# Designing an antibody against the helical face of a ParE toxin

A phenylalanine on a helix stood out in this site, a large nonpolar ring among serines, arginines and acidic side chains. It belonged to the target, toxin ParE1/3/4 from Mesorhizobium, and the binder was an antibody Fv. All structures and outcomes described here were computed from models of the interface, not measured.

Target sequence: MAYKVTYRPLAVGDLDRIYDFIALDSAERAFSYVSRIRDHCDKLSEMPERGVPRDDLAPGVRTLSFERRVLIAYRVDHNAVRIVRVFYAGQDFPSEWVES

Starting design: VH: EVQLQQSGPELVQPGASVKISCKTSGYDFTDLIFHWVKQSHGKSLEWIGGIIPLLNLASYKQSFKDKATLTVDKSSSTAYMELNSLTSEDSAVYYCATDGFKYWGQGTLVTVSA VL: DILLTQSPAILSVSPGERVSFSCRASQSVGDYLHWFQQRINGSPRLLIEYASDLKSGIPSRFSGSGSGTDFTLTINSVESEDIADYYCQQNLYPPYTFGSGTKLEIK

Predicted starting complex, target first:
Amino acid sequence: MAYKVTYRPLAVGDLDRIYDFIALDSAERAFSYVSRIRDHCDKLSEMPERGVPRDDLAPGVRTLSFERRVLIAYRVDHNAVRIVRVFYAGQDFPSEWVES
Amino acid sequence: EVQLQQSGPELVQPGASVKISCKTSGYDFTDLIFHWVKQSHGKSLEWIGGIIPLLNLASYKQSFKDKATLTVDKSSSTAYMELNSLTSEDSAVYYCATDGFKYWGQGTLVTVSA
Amino acid sequence: DILLTQSPAILSVSPGERVSFSCRASQSVGDYLHWFQQRINGSPRLLIEYASDLKSGIPSRFSGSGSGTDFTLTINSVESEDIADYYCQQNLYPPYTFGSGTKLEIK
Repeated sequence: MAYKVTYRPLAVGDLDRIYDFIALDSAERAFSYVSRIRDHCDKLSEMPERGVPRDDLAPGVRTLSFERRVLIAYRVDHNAVRIVRVFYAGQDFPSEWVES
Repeated sequence: EVQLQQSGPELVQPGASVKISCKTSGYDFTDLIFHWVKQSHGKSLEWIGGIIPLLNLASYKQSFKDKATLTVDKSSSTAYMELNSLTSEDSAVYYCATDGFKYWGQGTLVTVSA
Repeated sequence: DILLTQSPAILSVSPGERVSFSCRASQSVGDYLHWFQQRINGSPRLLIEYASDLKSGIPSRFSGSGSGTDFTLTINSVESEDIADYYCQQNLYPPYTFGSGTKLEIK
């Protein structure tokens, strides 16, 4: 059975900020870019352990890169993949992990 | 598995409007992106636009910005496309699709006749 | 808008033959090129994502290759169920665009 991919509140906010940043130049490009990030995340439904384990950030966290500019952080539960954060443009990993 | 059930065929007069529905099951509606695609008889597929319910954002191909309006209703797990000011050039099969075009509805035939 | 040019418009082959479909983009789309099959009276069906990634449930006789501007879909041994129209699609630059299609016929 495929895992259900869901988005936590902080990840939604992260996607909103990515959209808003790109939309300063082009709302159409922003929509396309956010859509491609989400399409990439959706592949985790069939391959939930594809990302790199990052227990150093927080227990059970994995990360998956997208287009070398986005880092997707997620956890795998019984039947779900939970996207917890989406980092853009080489942002430093937080010194203090915050998720919702 | 995601299933998309579109509303039935429409026969309408020029100048009218039509609202096509795309009801989802088998997946959380807010975790999907919905795209709408036009296919005129004997022609290729043309992207109309898309909507991201999670972010309440829609984007349209320029030629459809004044023709199509995309909306969603989370409570019924349904995406909608409204086409206005219909002409014979709008006669086509219209598809909804989600999840990077992985899942498609069965299509809705719209026929605009005089 | 990025134009996707598919050639030829019609391919007519015998069962068991190898067939290739061409899609050329008017500018680079990287690997954001996807392939769809549409049988008569059917909805489009995703076959290949990101130029070469075979979608789960699609027969292994289908494969994709290419990047940038030139892309190929290949069926290594055509079967009668493969009679369909085949489309390429790009989603790197809005608006998303589809190619003009190639019709596959079996002799």

Binder residues are labelled heavy or light and numbered sequentially along each chain. Each mutant was built on, and compared with, the working design, meaning the best one so far.

## 1. Heavy I33L, heavy D99P and light L92I

Heavy Ile33 lay against target Ser35 and Arg38, heavy Asp99 sat near the like-charged target Asp42, and light Leu92 leaned on target Arg36, with backbone hydrogen bonds to it and Ser32. The mutant was expected to be a weaker binder. Heavy Leu33 traded Arg38 for target Phe31, heavy Pro99 met Arg38, and light Ile92 lost the bond to Arg36. These shifts may have outweighed any relief of charge repulsion.

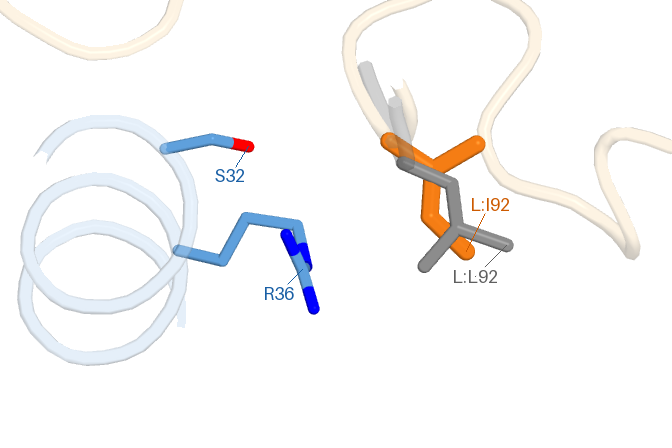
Light L92I beside target Ser32 and Arg36, with the old side chain gray, the new one orange and the target's residues blue. Here and below, any dashes link polar atoms that lie close in one sampled model; some don't hold up in repeat predictions, and the text doesn't count them.

## 2. Heavy L57V

Heavy Leu57, in CDR-H2, rested on target Tyr19. With valine there, the mutant was expected to bind more strongly, and it became the working design. Valine kept the Tyr19 contact while heavy Leu55 gained one with target Asp16, so the shorter side chain may have let the loop settle against the helix.

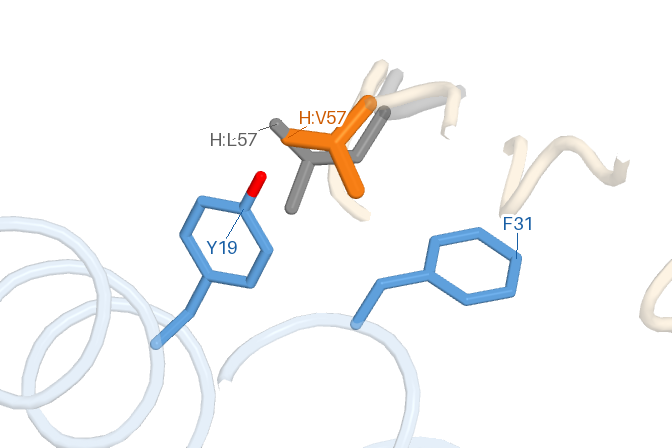
Heavy L57V with target Tyr19 and Phe31.

## 3. Heavy D31L, G50M and S59I

Heavy Asp31 made a backbone hydrogen bond to target Arg38, heavy Gly50 grazed target Phe31, and heavy Ser59 sat against that ring. A far weaker binder was predicted, in a different pose. Heavy Leu31 now met target Val84 and Arg85, heavy Ile59 met target Phe93, and heavy Met50 had no steady partner. Added bulk around Phe31 may have crowded out the original fit.

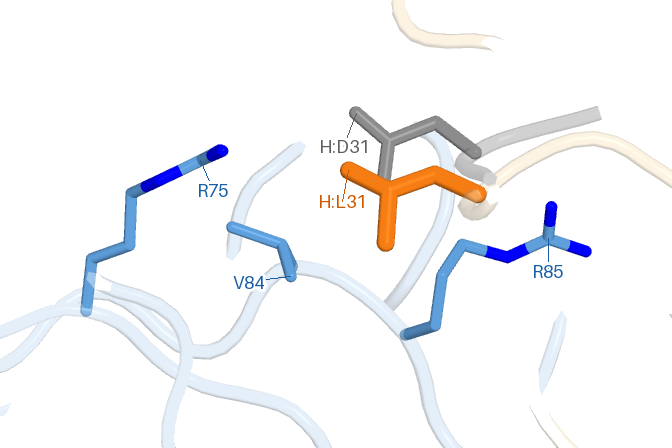
Heavy D31L with target Arg75, Val84 and Arg85, the old binder laid onto the new pose.

## 4. Light Y93L

Light Tyr93, in CDR-L3, had no steady contact with the target. Expected binding stayed about the same, and the mutation was not kept. Leucine found no lasting partner either, which probably explains the indifference.

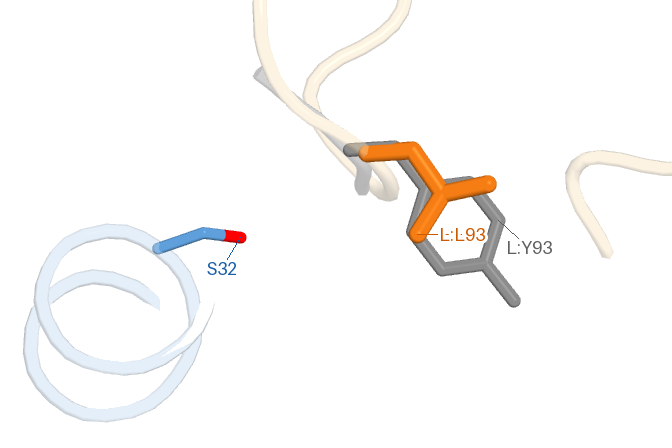
Light Y93L near target Ser32.

## 5. Heavy S59G

Heavy Ser59 bordered the ring of target Phe31. Removing its side chain gave a mutant expected to bind more weakly. Glycine only brushed the ring, and heavy Trp47 made contact with it instead. Farther off, heavy Asp28 gained a salt bridge to target Lys4, but heavy Tyr27 lost target Lys4 and Val5, and heavy Lys65 lost its salt bridge to target Glu28. A small side chain here seemed to help seat Phe31.

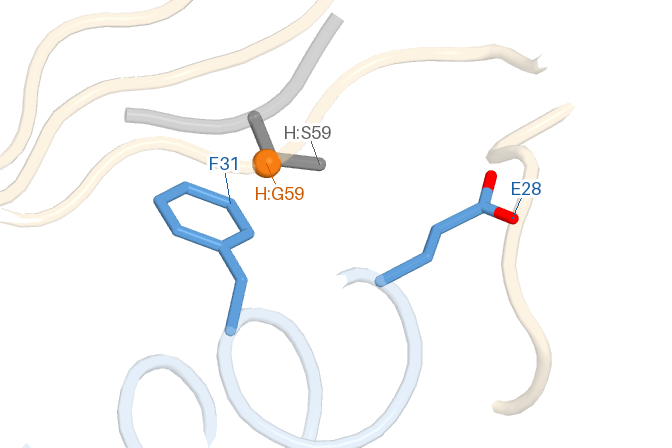
Heavy S59G with target Glu28 and Phe31.

## 6. Heavy D28I, heavy I33P and light N91S

Heavy Ile33 pressed on target Ser35 and Arg38. The other two made only glancing contacts, heavy Asp28 with target Lys4 and light Asn91 with target Ser32, Arg36 and Asp39. Together the mutations were expected to weaken binding. Heavy Pro33 held Ser35 but not Arg38, heavy Ile28 had no steady partner, and heavy Tyr27 lost its hydrogen bond to target Val5. Proline's short reach was one possible cause.

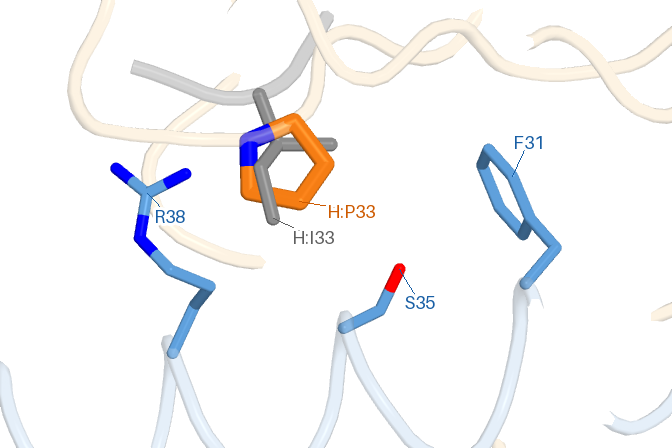
Heavy I33P with target Phe31, Ser35 and Arg38.

## 7. Light P94A

Light Pro94 sat against target Glu28 and Ser32. The alanine mutant was expected to be a stronger binder and was carried forward. Light Ala94 stayed on Glu28 and made a backbone hydrogen bond to Ser32, which light Tyr96 now also touched. Unlike proline, alanine has a backbone NH to donate, a plausible source of the gain. The improvement came although heavy Tyr27 and Lys65 lost their target contacts.

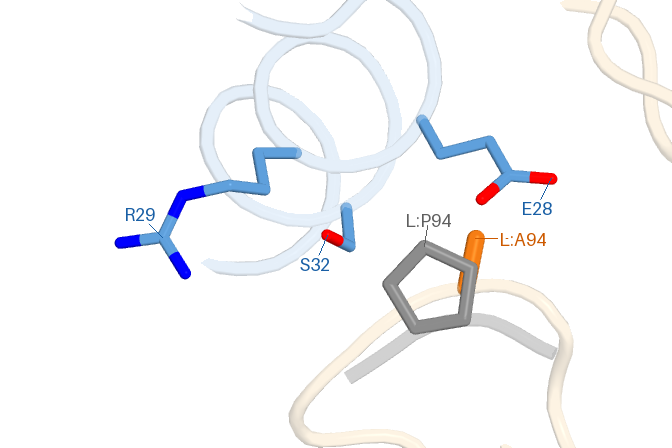
Light P94A with target Glu28, Arg29 and Ser32.

## 8. Light L92Y

Light Leu92 lay along target Arg36 and bonded to it through the backbone. Tyrosine was expected to bind about equally well, so leucine stayed. Both interactions survived, suggesting that either side chain could cover the arginine's long stem.

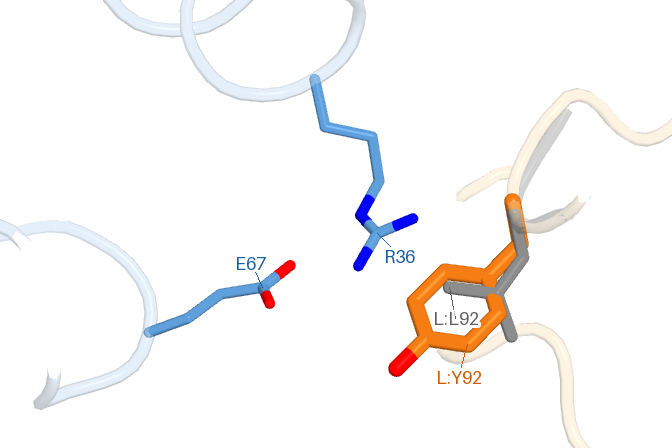
Light L92Y with target Arg36 and Glu67.

## 9. Heavy S59T

This mutation added a methyl group to heavy Ser59, next to target Phe31. It made no real difference to predicted binding and was dropped. Threonine met the same ring, apparently fitting without adding anything useful.

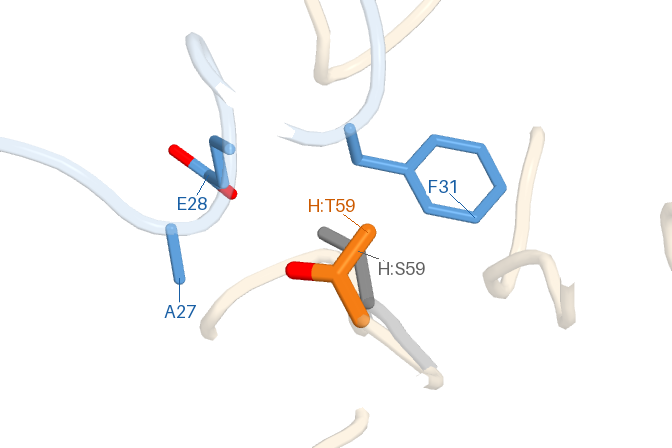
Heavy S59T with target Ala27, Glu28 and Phe31.

## 10. Heavy D28T, heavy D99M and light Y93L

Heavy Asp28 skimmed target Lys4, heavy Asp99 in CDR-H3 faced the negative charge of target Asp42, and light Tyr93 now lightly touched target Arg29, Ser32 and Arg36. A stronger binder was expected, and all three mutations entered the working design.

Heavy Met99 lay against Asp42, light Leu93 settled on Arg29, and heavy Thr28 had no steady contact. Heavy Tyr27 regained target Lys4 and Val5, while light Tyr96 drew back from Ser32. Replacing a repelling charge with a flexible, neutral side chain was a likely contributor, but it was not tested alone, and light Y93L had been neutral only in an earlier background.

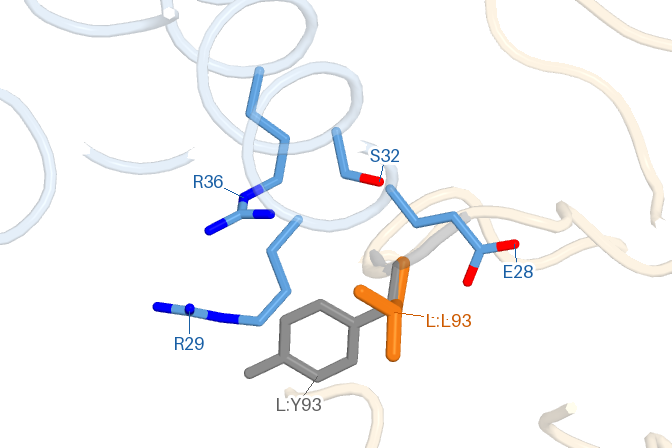
Light Y93L with target Glu28, Arg29, Ser32 and Arg36.

## 11. Light A94W

Light Ala94 held the backbone hydrogen bond to target Ser32. Tryptophan in its place was expected to make a weaker binder. It lay on target Glu28 but lost that bond, while light Leu93 left target Arg29 and heavy His35 left target Phe31. The large ring probably held the loop away from the helix.

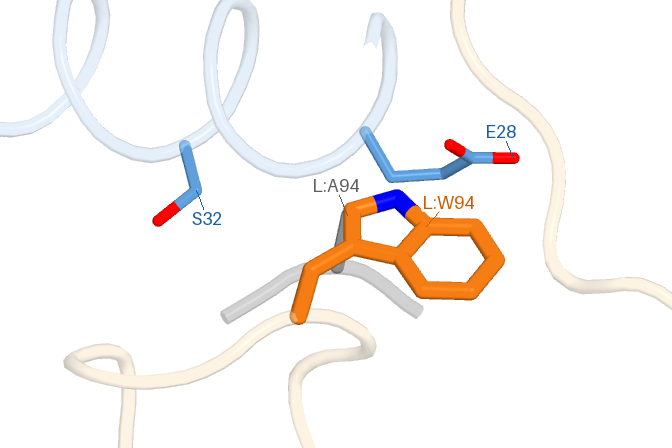
Light A94W with target Glu28 and Ser32.

## 12. Heavy V57I, light Y32S and light L93K

Heavy Val57 touched target Tyr19, light Leu93 touched target Arg29, and light Tyr32 covered target Arg36 while hydrogen bonding to target Glu67. Expected binding fell. Heavy Ile57 added target Phe31 and light Lys93 added target Glu28, but light Ser32 lost Glu67 and scarcely reached Arg36. Light Leu92 also let go of Arg36, and light Tyr50 moved onto it from target Lys43. Losing the ring at light position 32 may have unsettled this patch, though the mutations were not separated.

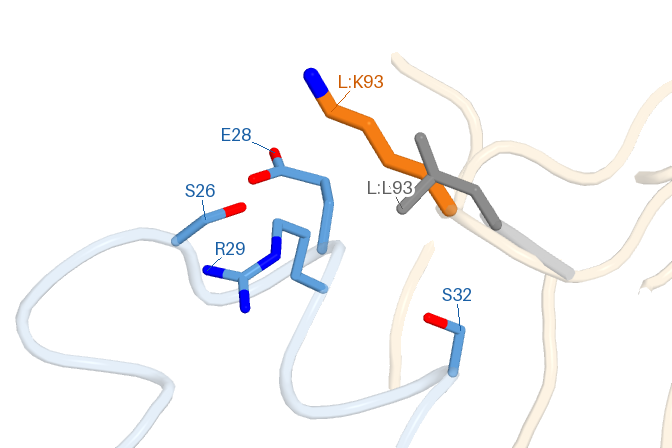
Light L93K with target Ser26, Glu28, Arg29 and Ser32.

## 13. Heavy L55A

Heavy Leu55 reached from CDR-H2 to target Leu15 and Asp16. The mutant was expected to be the weaker binder of the pair. Alanine lost Leu15 and only grazed Asp16, so the leucine had probably been burying useful nonpolar surface.

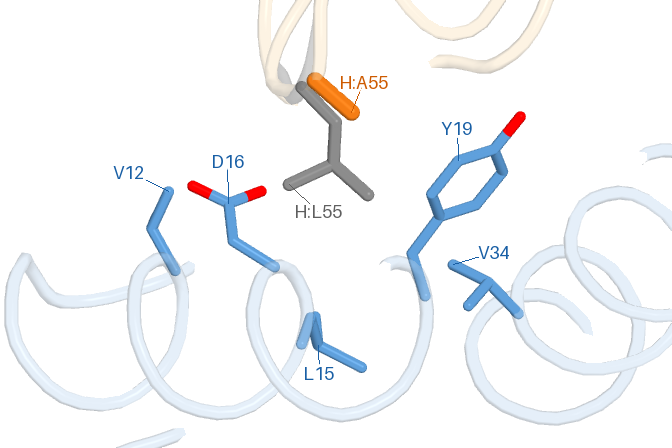
Heavy L55A with target Val12, Leu15, Asp16, Tyr19 and Val34.

## 14. Heavy I51L

Heavy Ile51 had only a marginal contact with target Phe31. Leucine left predicted binding essentially unchanged and was not adopted. Its contact with the ring was just as faint.

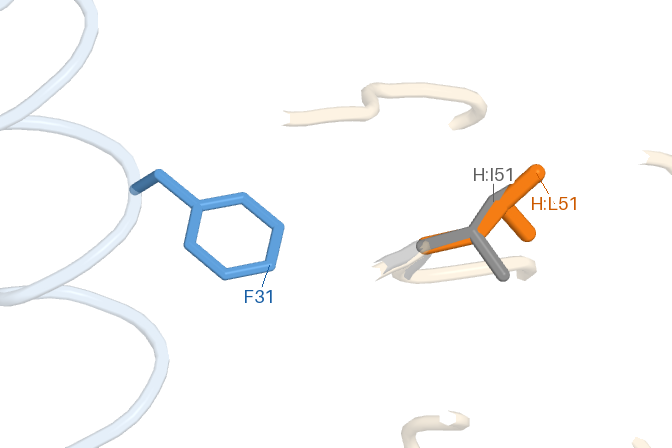
Heavy I51L near target Phe31.

## 15. Heavy I51Y

An aromatic ring replaced the same heavy Ile51 at the fringe of target Phe31. This mutant was expected to be neither stronger nor weaker, and isoleucine remained. Even tyrosine only brushed Phe31, suggesting that the side chain here contributed little to the interface.

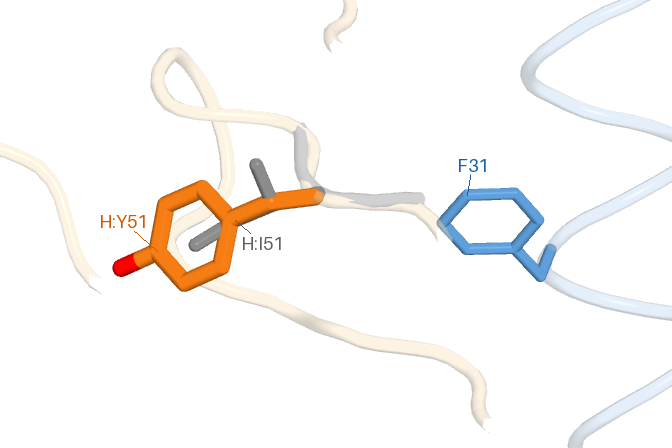
Heavy I51Y near target Phe31.

## 16. Light L93I

Light Leu93 rested on target Arg29. Its isomer was expected to bind much as before, and the working design stood. Isoleucine kept the contact, so the exact branching seemed unimportant.

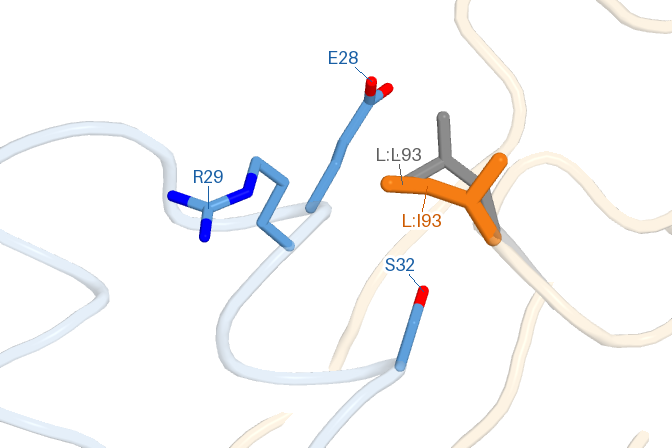
Light L93I with target Glu28, Arg29 and Ser32.

## 17. Heavy G100R, light Y32F and light Y96R

Heavy Gly100 lay just within reach of target Asp39, light Tyr32 engaged target Arg36 and Glu67, and light Tyr96 skirted target Phe31, Ser32 and Ser35. The mutant was expected to be a far weaker binder. It could not be placed reliably on the target, so no contacts could explain the result. Bulky positive side chains near an arginine-rich helix may have been unwelcome, and phenylalanine lacked the hydroxyl for Glu67.

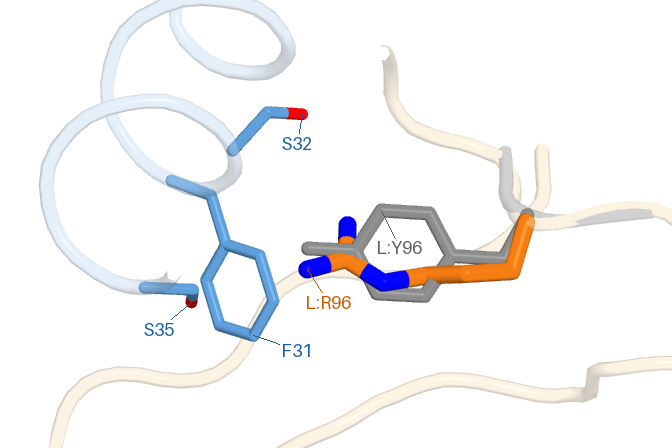
Light Y96R with target Phe31, Ser32 and Ser35, the mutant laid onto the earlier design's pose.

## What the target wanted

The best design was mutant 10, carrying heavy D28T, L57V and D99M with light Y93L and P94A. It was expected to be a far stronger binder than the start, and its interface was modelled with confidence.

Final design: VH: EVQLQQSGPELVQPGASVKISCKTSGYTFTDLIFHWVKQSHGKSLEWIGGIIPLLNVASYKQSFKDKATLTVDKSSSTAYMELNSLTSEDSAVYYCATMGFKYWGQGTLVTVSA VL: DILLTQSPAILSVSPGERVSFSCRASQSVGDYLHWFQQRINGSPRLLIEYASDLKSGIPSRFSGSGSGTDFTLTINSVESEDIADYYCQQNLLAPYTFGSGTKLEIK

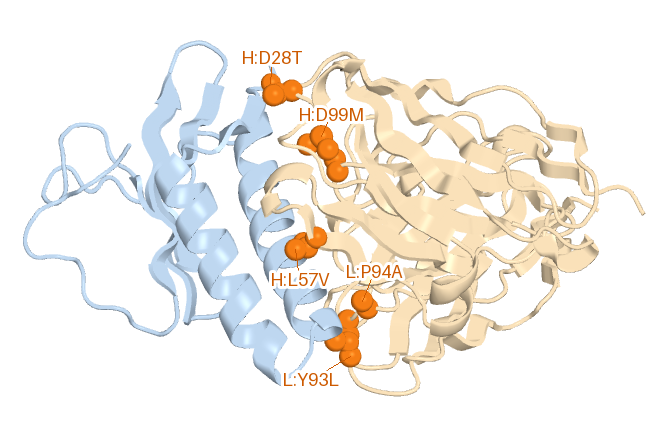
The whole final complex, with the target pale blue, the binder pale orange and side chains that differ from the start as orange spheres.

On the heavy chain, the predictions favored nonpolar CDR-H2 side chains of the right length: Leu55 on target Leu15 and Asp16, and the compact Val57 on target Tyr19. Target Phe31 was enclosed by heavy His35, Ile52 and a small serine or threonine at heavy 59. Heavy Ile33 covered target Ser35 and Arg38, and neutral heavy Met99 faced target Asp42, although neither was tested alone. Heavy Tyr27, Asp31 and Leu54 were never varied singly either, but held the target's first strand.

On the light chain, the predictions favored a small residue with a free backbone NH at position 94, beside target Ser32. Target Arg36 was flanked by light Tyr32, which also bonded to target Glu67, and by leucine or tyrosine at light 92. Leucine or isoleucine at light 93 suited target Arg29.

The models argued against trimming heavy 55 to alanine or heavy 59 to glycine, and against proline or tryptophan at light 94. With less certainty, since the mutations came in groups, they also disfavored crowding target Phe31, replacing heavy Ile33 or light Tyr32, and adding arginines opposite the central helix.